# Mutating a minibinder against a molybdopterin-binding oxidoreductase

The starting design is a 66-residue minibinder that has no reliably modelled position on its target, an oxidoreductase molybdopterin-binding domain-containing protein from Actinomycetes (the sequence may be just one domain of it). Every complex here is a computed model, and every outcome is a prediction drawn from those models, not a measurement.

Target sequence: MLGEQTGTLQPAEGALIRLGGDVHSPRELSASDLWSLSRHECEVEFSCRKRGPRRHRFTGPLLLDVAHLAEPAFVPGERKDRLRYLISIRARDGHRVVLSWAEIDPEFANIPVLLGLTRDGDALDAEGPQLVVPGDVCGARHVSGVADVRIRSDSGD

Starting binder: NIVDYIKSKIKKFPKDSQFFKIKLDKDSDDPKKMLYLDIITDKKGRIKKINIYYDDKRYSLEFTYQ

In silico complex, binder last:
């Protein structure tokens, strides 16, 4: 039986993510762009000394699907070209982490890294999206407030 | 009013589903012309909260039970 209903209005602020790098279609992604992607769910547990274990359930698109919106500039027909690509994720506060493309690619490690839009059922509109890296022992790569995603070829100098 | 629209449709949503994408303009694939629903249930499976996203805005419906 449905009980009492109440509603609130909270606007999502502007563009959430700049997506660029060595890509054919650099762009800025809004909340609607991110919600338009297939949604995935992941439960992770953070094991950090200072706070003890913390468990959270995130939902959001795969980082892979977000990155493909920019059309990474891989050489067509050359599967190994992707092995030299990196994904740099930068937060609003300047914190930055790097992943290899192979970590998230279905032909390689296929780790279901998310760009989390909700945490424990709460929307992350004000904080910004959170990077979720399942399987990490320490939560240091679960960057909050993601603002910039850059997909870059790493030339081997 | 998008909130009133959702209130009128709540009984039609499958109870097991947590996320819905609804196309409001049949002739458009514009993400801003779609309605996204994120349904959160309590431990008894009753709807606790619905987050409604439209045109880059979020609305929340919260439900309380006696």
């Amino acid at each position: 039986m449905l009980g009492e209903q109440t509603g609130t209005l909270q606007p999502a602020e502007g563009a959430l993510i700049r997506l660029g790098g060595d890509v054919h279609s650099p762009r800025e992604l809004s909340a609607s762009d991110l919600w338009s992607l297939s949604r995935h769910e992941c439960e992770v547990e953070f094991s950090c000394r200072k706070r003890g274990p913390r468990r959270h359930r995130f939902t959001g698109p795969l980082l892979l699907d977000v990155a493909h919106l920019a059309e990474p500039a891989f050489v067509p027909g050359e599967r190994k070209d992707r092995l030299r690509y990196l994904i740099s994720i930068r937060a609003r506060d300047g914190h930055r982490v790097v992943l290899s493309w192979a970590e998230i690619d279905p032909e390689f490690a296929n780790i279901p890294v998310l760009l989390g839009l909700t945490r424990d059922g709460d929307a992350l509109d004000a904080e910004g999206p959170q990077l979720v890296v399942p399987g990490d022992v320490c939560g240091a790569r679960h960057v909050s407030g993601v603002a910039d995603v850059r997909i870059r070829s790493d030339s081997g100098d | 009013n998008i909130v009133d629209y959702i209130k009128s449709k709540i009984k039609k949503f499958p109870k097991d589903s947590q996320f819905f994408k609804i196309k409001l303009d049949k002739d458009s694939d514009d993400p801003k012309k779609m309605l996204y629903l994120d349904i959160i249930t309590d431990k008894k499976g009753r709807i606790k909260k619905i987050n409604i996203y439209y045109d880059d805005k979020r609305y929340s419906l919260e439900f309380t039970y006696q």

Each mutant is made from, and compared with, the best design so far, called the parent. Residues belong to the binder unless identified as the target's.

## The binder's sheet and the surface around target Trp35

The first mutant combines Ser17→Asn and Tyr53→Ile, and it scores above the starting design. The binder now has a credible placement, with Ile53, on the third strand, resting against target Trp35. Asn17 lies in a loop and makes no consistent contact. A compact hydrophobic side chain may fit beside the tryptophan better than tyrosine does, although the two mutations are not tested separately. Both carry forward.

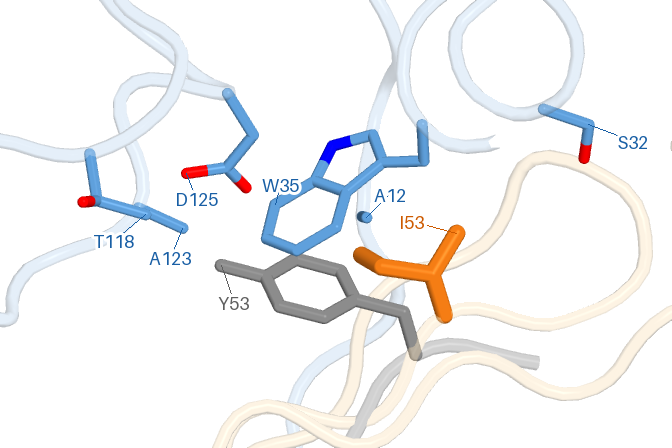
Tyr53→Ile, with the old side chain in gray, the new one in orange, and target residues including Ala12, Ser32 and Trp35 in blue. Dashes in these pictures mark polar contacts in a single prediction; the text goes by what most predictions agree on, which may be fewer bonds.

With Tyr36→Glu, predicted affinity falls sharply. In the parent, this second-strand tyrosine lies against target Trp35 and Ser36, whereas the mutant cannot be placed with confidence. Glutamate replaces a broad ring with a charge that is costly to bury, which probably suits this patch poorly. Tyr36 stays.

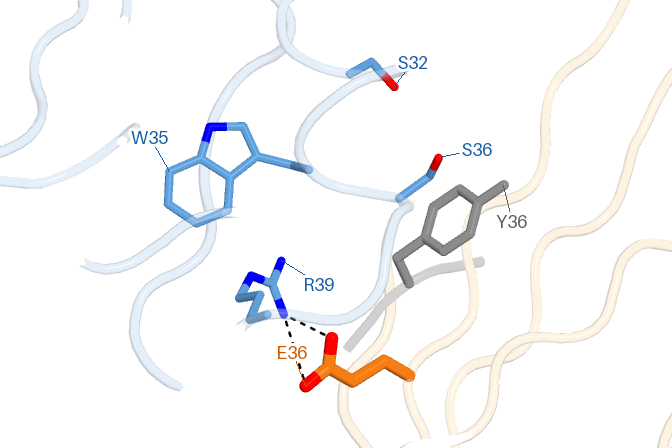
Tyr36→Glu beside target Ser32, Trp35, Ser36 and Arg39.

Lys49→Leu scores far below the parent. From the third strand, the lysine forms a salt bridge with target Asp122. Leucine has no charge to offer that carboxylate, a likely reason why the model no longer settles on a binding mode. The mutation is dropped.

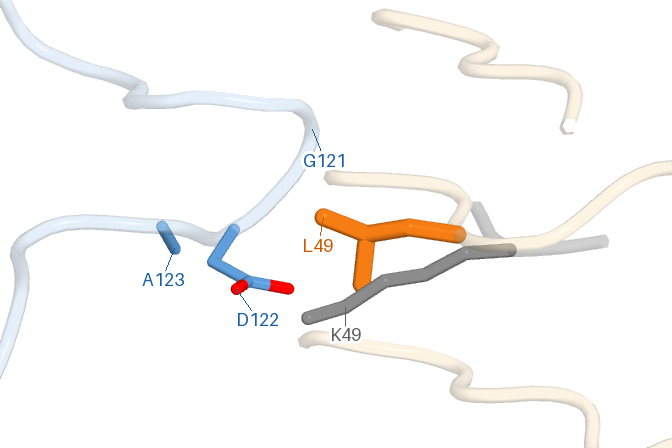
Lys49→Leu near target Gly121, Asp122 and Ala123.

Pairing Lys32→Leu with Asp38→Glu brings a large fall in predicted affinity. Lys32, in a loop, only grazes target Ser32, while Asp38 on the second strand sits against target Trp35 and forms a salt bridge with target Arg39. The mutant has no dependable placement. Glutamate keeps the charge but adds a methylene, which could misalign the bridge, though the new leucine may also be responsible. Neither is kept.

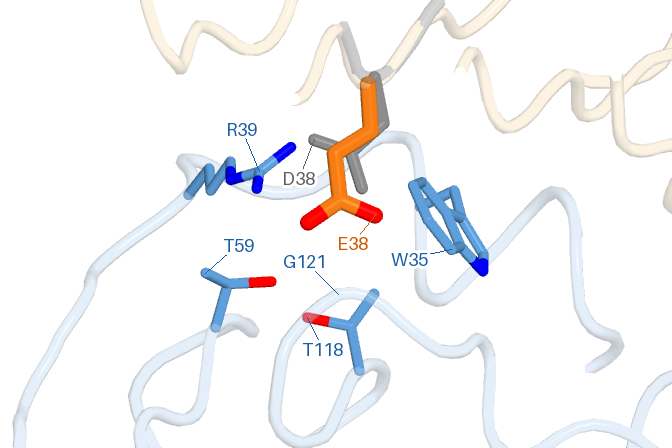
Asp38→Glu laid onto the parent's pose, with target Trp35, Arg39 and Thr118.

Next come Ile40→Trp and Asp55→Glu, which together score far below the parent. Ile40, also on the second strand, contacts target Gly121, and the loop residue Asp55 just brushes target Ser32. After the change, the docking is uncertain. Packing against a glycine means approaching the backbone closely, so there may be no room for an indole, but a contribution from Glu55 cannot be excluded. The parent stands.

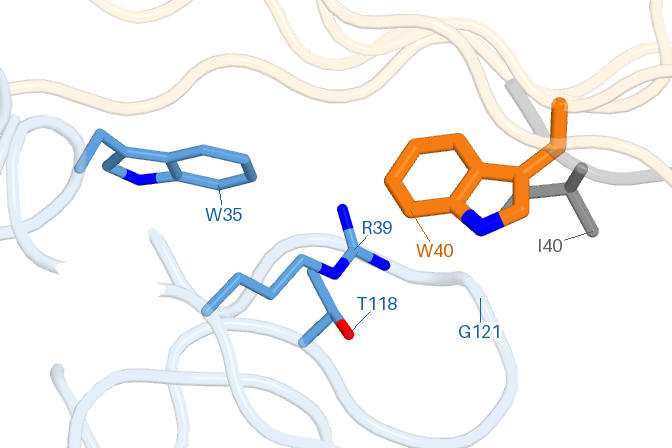
Ile40→Trp superimposed on the parent's pose, near target Arg39, Thr118 and Gly121.

## The fourth strand and the loop leading into it

Arg58→Tyr makes predicted affinity rise substantially. On the fourth strand, the arginine makes a backbone hydrogen bond with target Ala12, lies against target Ala12, Ala123 and Asp125, and forms a salt bridge with that aspartate. Tyrosine keeps the packing, extends it to target Ala31 and Trp35, and hydrogen-bonds to the tryptophan. Next door, binder Lys57 gains contact with target Pro11.

Giving up a salt bridge can evidently pay. My reading is that this site, lined with alanines and an indole, prefers a rigid ring with a polar tip to a flexible charged chain. This mutant becomes the parent.

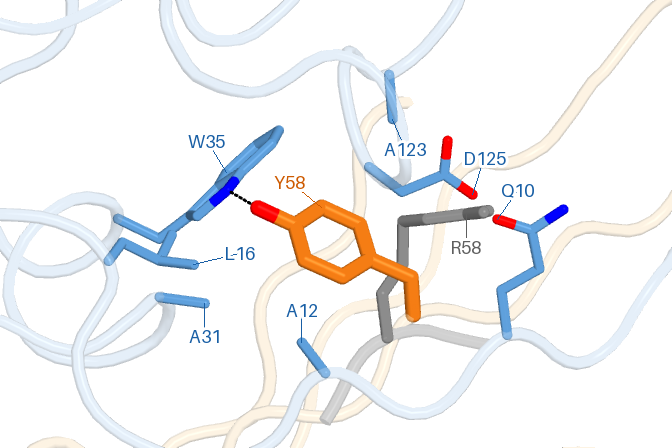
Arg58→Tyr among target Ala12, Ala31, Trp35, Ala123 and Asp125.

The double mutant Ile53→Leu and Asp56→Met scores far below its parent. Ile53 supplies packing on target Trp35, and Asp56, in the adjoining loop, hydrogen-bonds with target Ser30 and Ser32. No trustworthy complex emerges once both are changed. Methionine cannot match a carboxylate as a partner for serine hydroxyls, and leucine branches differently from isoleucine, so either could matter. Both are discarded.

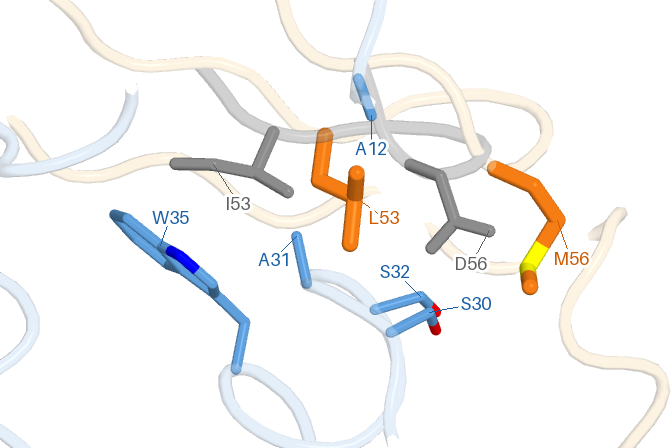
Asp56→Met and Ile53→Leu with target Ser30, Ala31, Ser32 and Trp35.

## The binder's tail and the target's N-terminus

When Phe19→Ile is combined with Tyr65→Leu, predicted affinity falls. On the first strand, Ile19 touches target Trp35 and Arg39, as phenylalanine does. In the tail, Leu65 gives up the tyrosine's contact with target Leu2 and makes backbone hydrogen bonds with target Gly3 and Glu4, while binder Lys7 picks up contact with target Leu2. Perhaps those gains fail to make up for the lost aromatic surface, though the cost cannot be pinned on either position. The parent is retained.

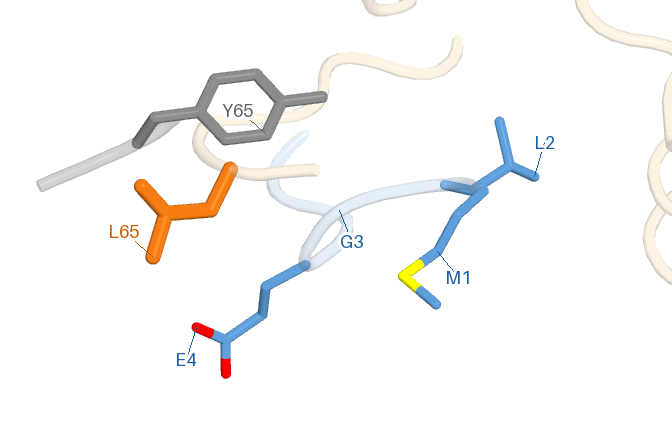
Tyr65→Leu alongside target Met1, Leu2, Gly3 and Glu4.

Lys7→Gln with Tyr65→Phe leaves predicted affinity essentially unchanged. In the first helix, Gln7 loses the hydrogen bond and packing that lysine has with target Thr6. Phe65 keeps contact with target Leu2 and adds target Met1 and Gly3, and binder Leu61 now meets target Leu9. The gains and losses may cancel, or each may matter little. Neither mutation carries forward.

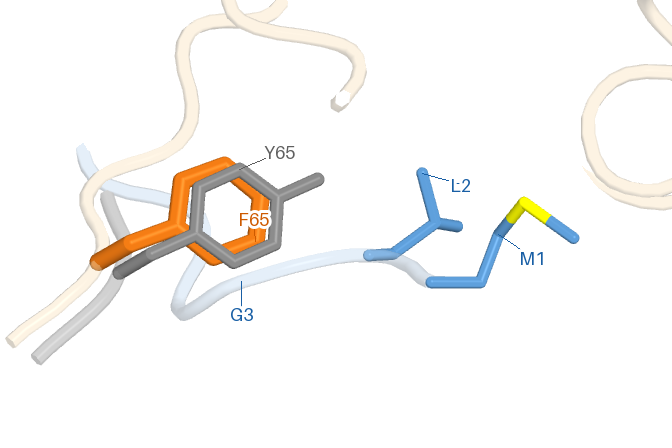
Tyr65→Phe with target Met1, Leu2 and Gly3.

## Around the target's helix and its Asp122 loop

For Lys49→Tyr, predicted affinity falls steeply. The salt bridge to target Asp122 is no longer possible, and the binder's position becomes unreliable. With leucine and tyrosine both faring badly as single mutations, the simplest inference is that the positive charge matters here. Lys49 remains.

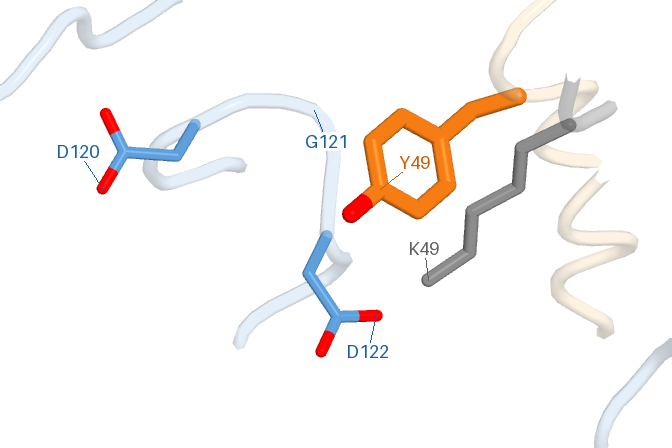
Lys49→Tyr next to target Asp120, Gly121 and Asp122.

The Lys21→Arg mutant scores far below the parent. This first-strand lysine donates a hydrogen bond to the backbone of target Ser36. Arginine is also a positively charged donor, yet it yields no convincing complex. Its broad, flat guanidinium group may not fit where a small amino group does, so conserving charge is not always a conservative move. The lysine is kept.

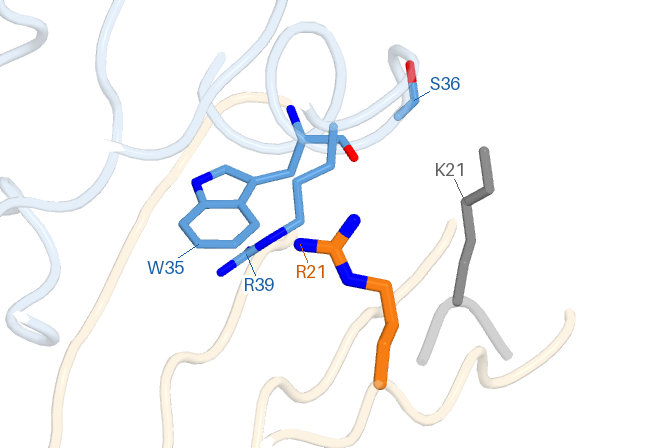
Lys21→Arg laid onto the parent's pose, beside target Trp35, Ser36 and Arg39.

Pro31→Phe produces a large fall in predicted affinity. The proline sits in a loop, tucked against target Ser32 and Ser36, and the mutant has no well-defined binding mode. Phenylalanine is much bulkier and frees the backbone from proline's constraint, so crowding and a change of loop shape are both plausible. The parent is unchanged.

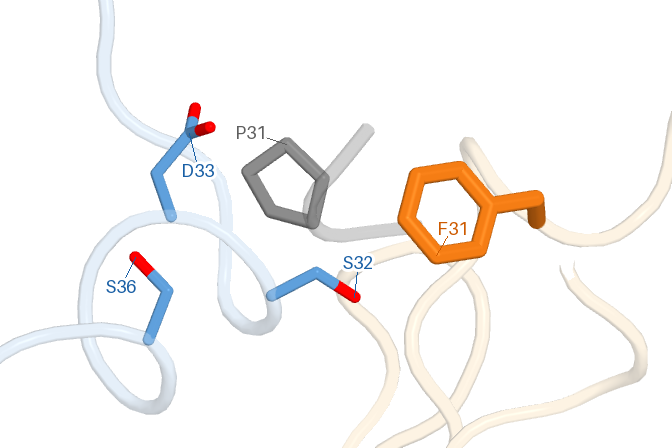
Pro31→Phe overlaid on the parent's pose, with target Ser32, Asp33 and Ser36.

Together, Val3→Ile and Tyr58→Lys score far below the parent. Val3, in the first helix, has no persistent target contact at this stage, whereas Tyr58 fills the site between target Ala12, Ala31, Trp35, Ala123 and Asp125. The mutant cannot be docked reliably. I suspect the lost ring, since arginine also does much worse than tyrosine here, but Lys58 is not tested alone. Both mutations are set aside.

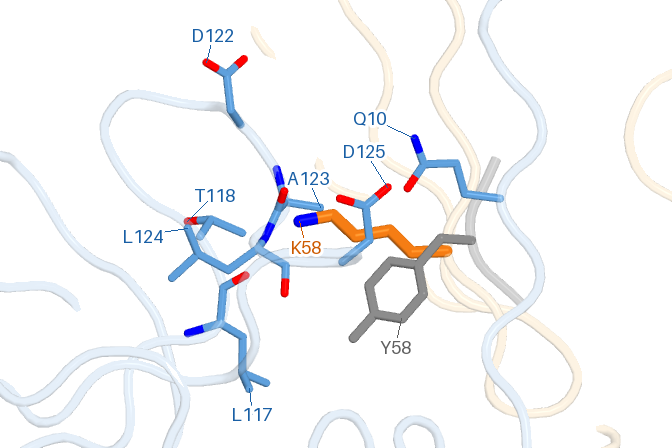
Tyr58→Lys placed on the parent's pose, near target Gln10, Ala123 and Asp125.

## Along the target's N-terminal stretch

Ile47→Val and Asp55→Ser are made together, and predicted affinity rises. Both sit in loops. Val47 rests on target Leu2, where isoleucine has no stable contact, and Ser55 skims target Ser32 much as aspartate does. Elsewhere, binder Phe13 joins in against target Leu2, Leu61 meets target Leu9, and Glu62 makes a backbone hydrogen bond with target Gly7.

The target's N-terminal stretch seems to lie more closely along the binder. The smaller valine might make room for it, but the credit belongs to the pair, and both pass into the new parent.

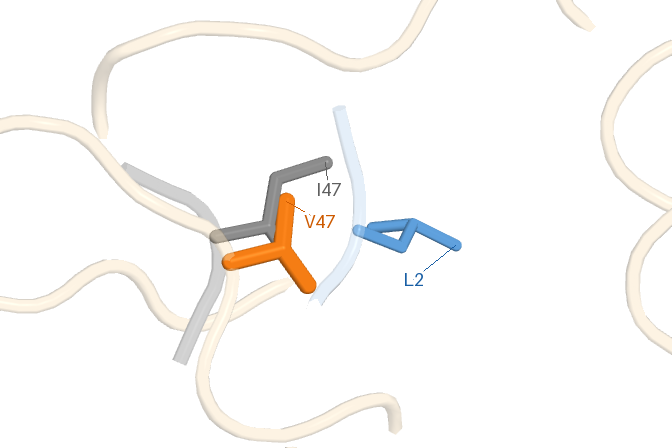
Ile47→Val beside target Leu2.

Asp56→Lys plus Leu61→Met scores far below that parent. Asp56 has its hydrogen bonds to target Ser30 and Ser32, along with a backbone bond to target Gly14, while Leu61 on the fourth strand lies against target Leu9. The mutant's placement is doubtful. Both replacements tried for Asp56 accompany large losses, suggesting that a short acceptor is important, although each comes with another mutation. Neither change is adopted.

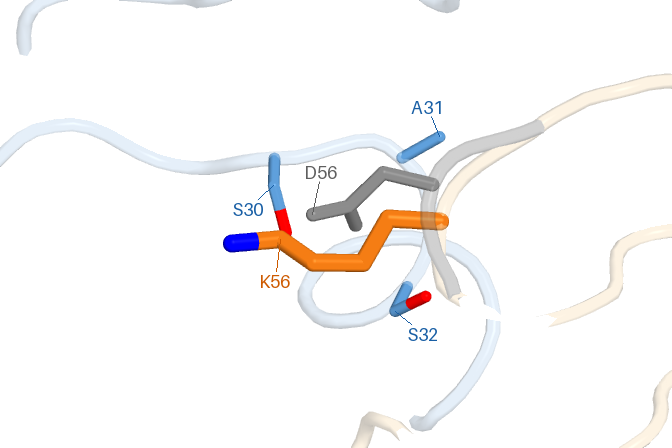
Asp56→Lys laid onto the parent's pose, with target Ser30, Ala31 and Ser32.

With Val3→Leu and Phe63→Ser, predicted affinity falls. Val3 contacts target Leu2 in this parent, but Leu3 meets target Leu9 instead. On the fourth strand, Phe63 covers target Leu2, Gly3 and Gln5, whereas serine only glances off target Glu4, Gln5 and Thr6. Binder Phe13 also loses target Leu2, and Glu62 loses its packing and backbone bond with target Gly7. Removing the ring probably loosens the hydrophobic cluster, though Leu3 may contribute. The pair is not kept.

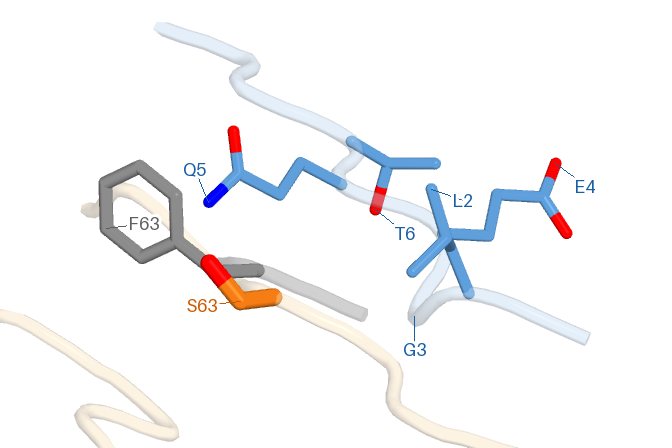
Phe63→Ser along target Leu2, Gly3, Glu4, Gln5 and Thr6.

## The interface as a whole

The best design carries Ser17→Asn, Ile47→Val, Tyr53→Ile, Asp55→Ser and Arg58→Tyr. It scores far above the start, and its interface is modelled with confidence.

Final binder: NIVDYIKSKIKKFPKDNQFFKIKLDKDSDDPKKMLYLDIITDKKGRVKKINIIYSDKYYSLEFTYQ

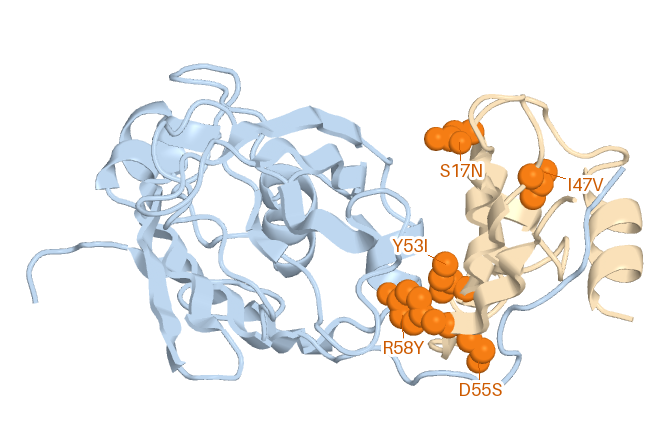
The final complex, with the target in pale blue, the binder in pale orange, and side chains that differ from the start as orange spheres.

The predictions favor a binder that surrounds target Trp35 with aromatic and hydrophobic side chains, here Phe19, Tyr36, Ile53 and Tyr58. Single mutations give the clearest support to the two tyrosines. Around that core, they favor well-matched polar partners: Lys49 for target Asp122, Lys21 for the backbone of target Ser36 and, less certainly, Asp38 for target Arg39 and Asp56 for target Ser30 and Ser32. A compact Pro31 suits the surface of the target's helix.

They also favor holding the target's N-terminal stretch, with Val3, Phe13, Val47, Phe63 and Tyr65 gathered around target Leu2, and Leu61 and Tyr59 against target Leu9. Backbone hydrogen bonds from binder positions 56, 58, 62 and 64 run along this stretch.

The changes to avoid, going by these models, are replacing interface rings with charged or small side chains, removing the charge at binder position 49, and adding bulk at close contacts. Even lysine to arginine can carry a large predicted cost.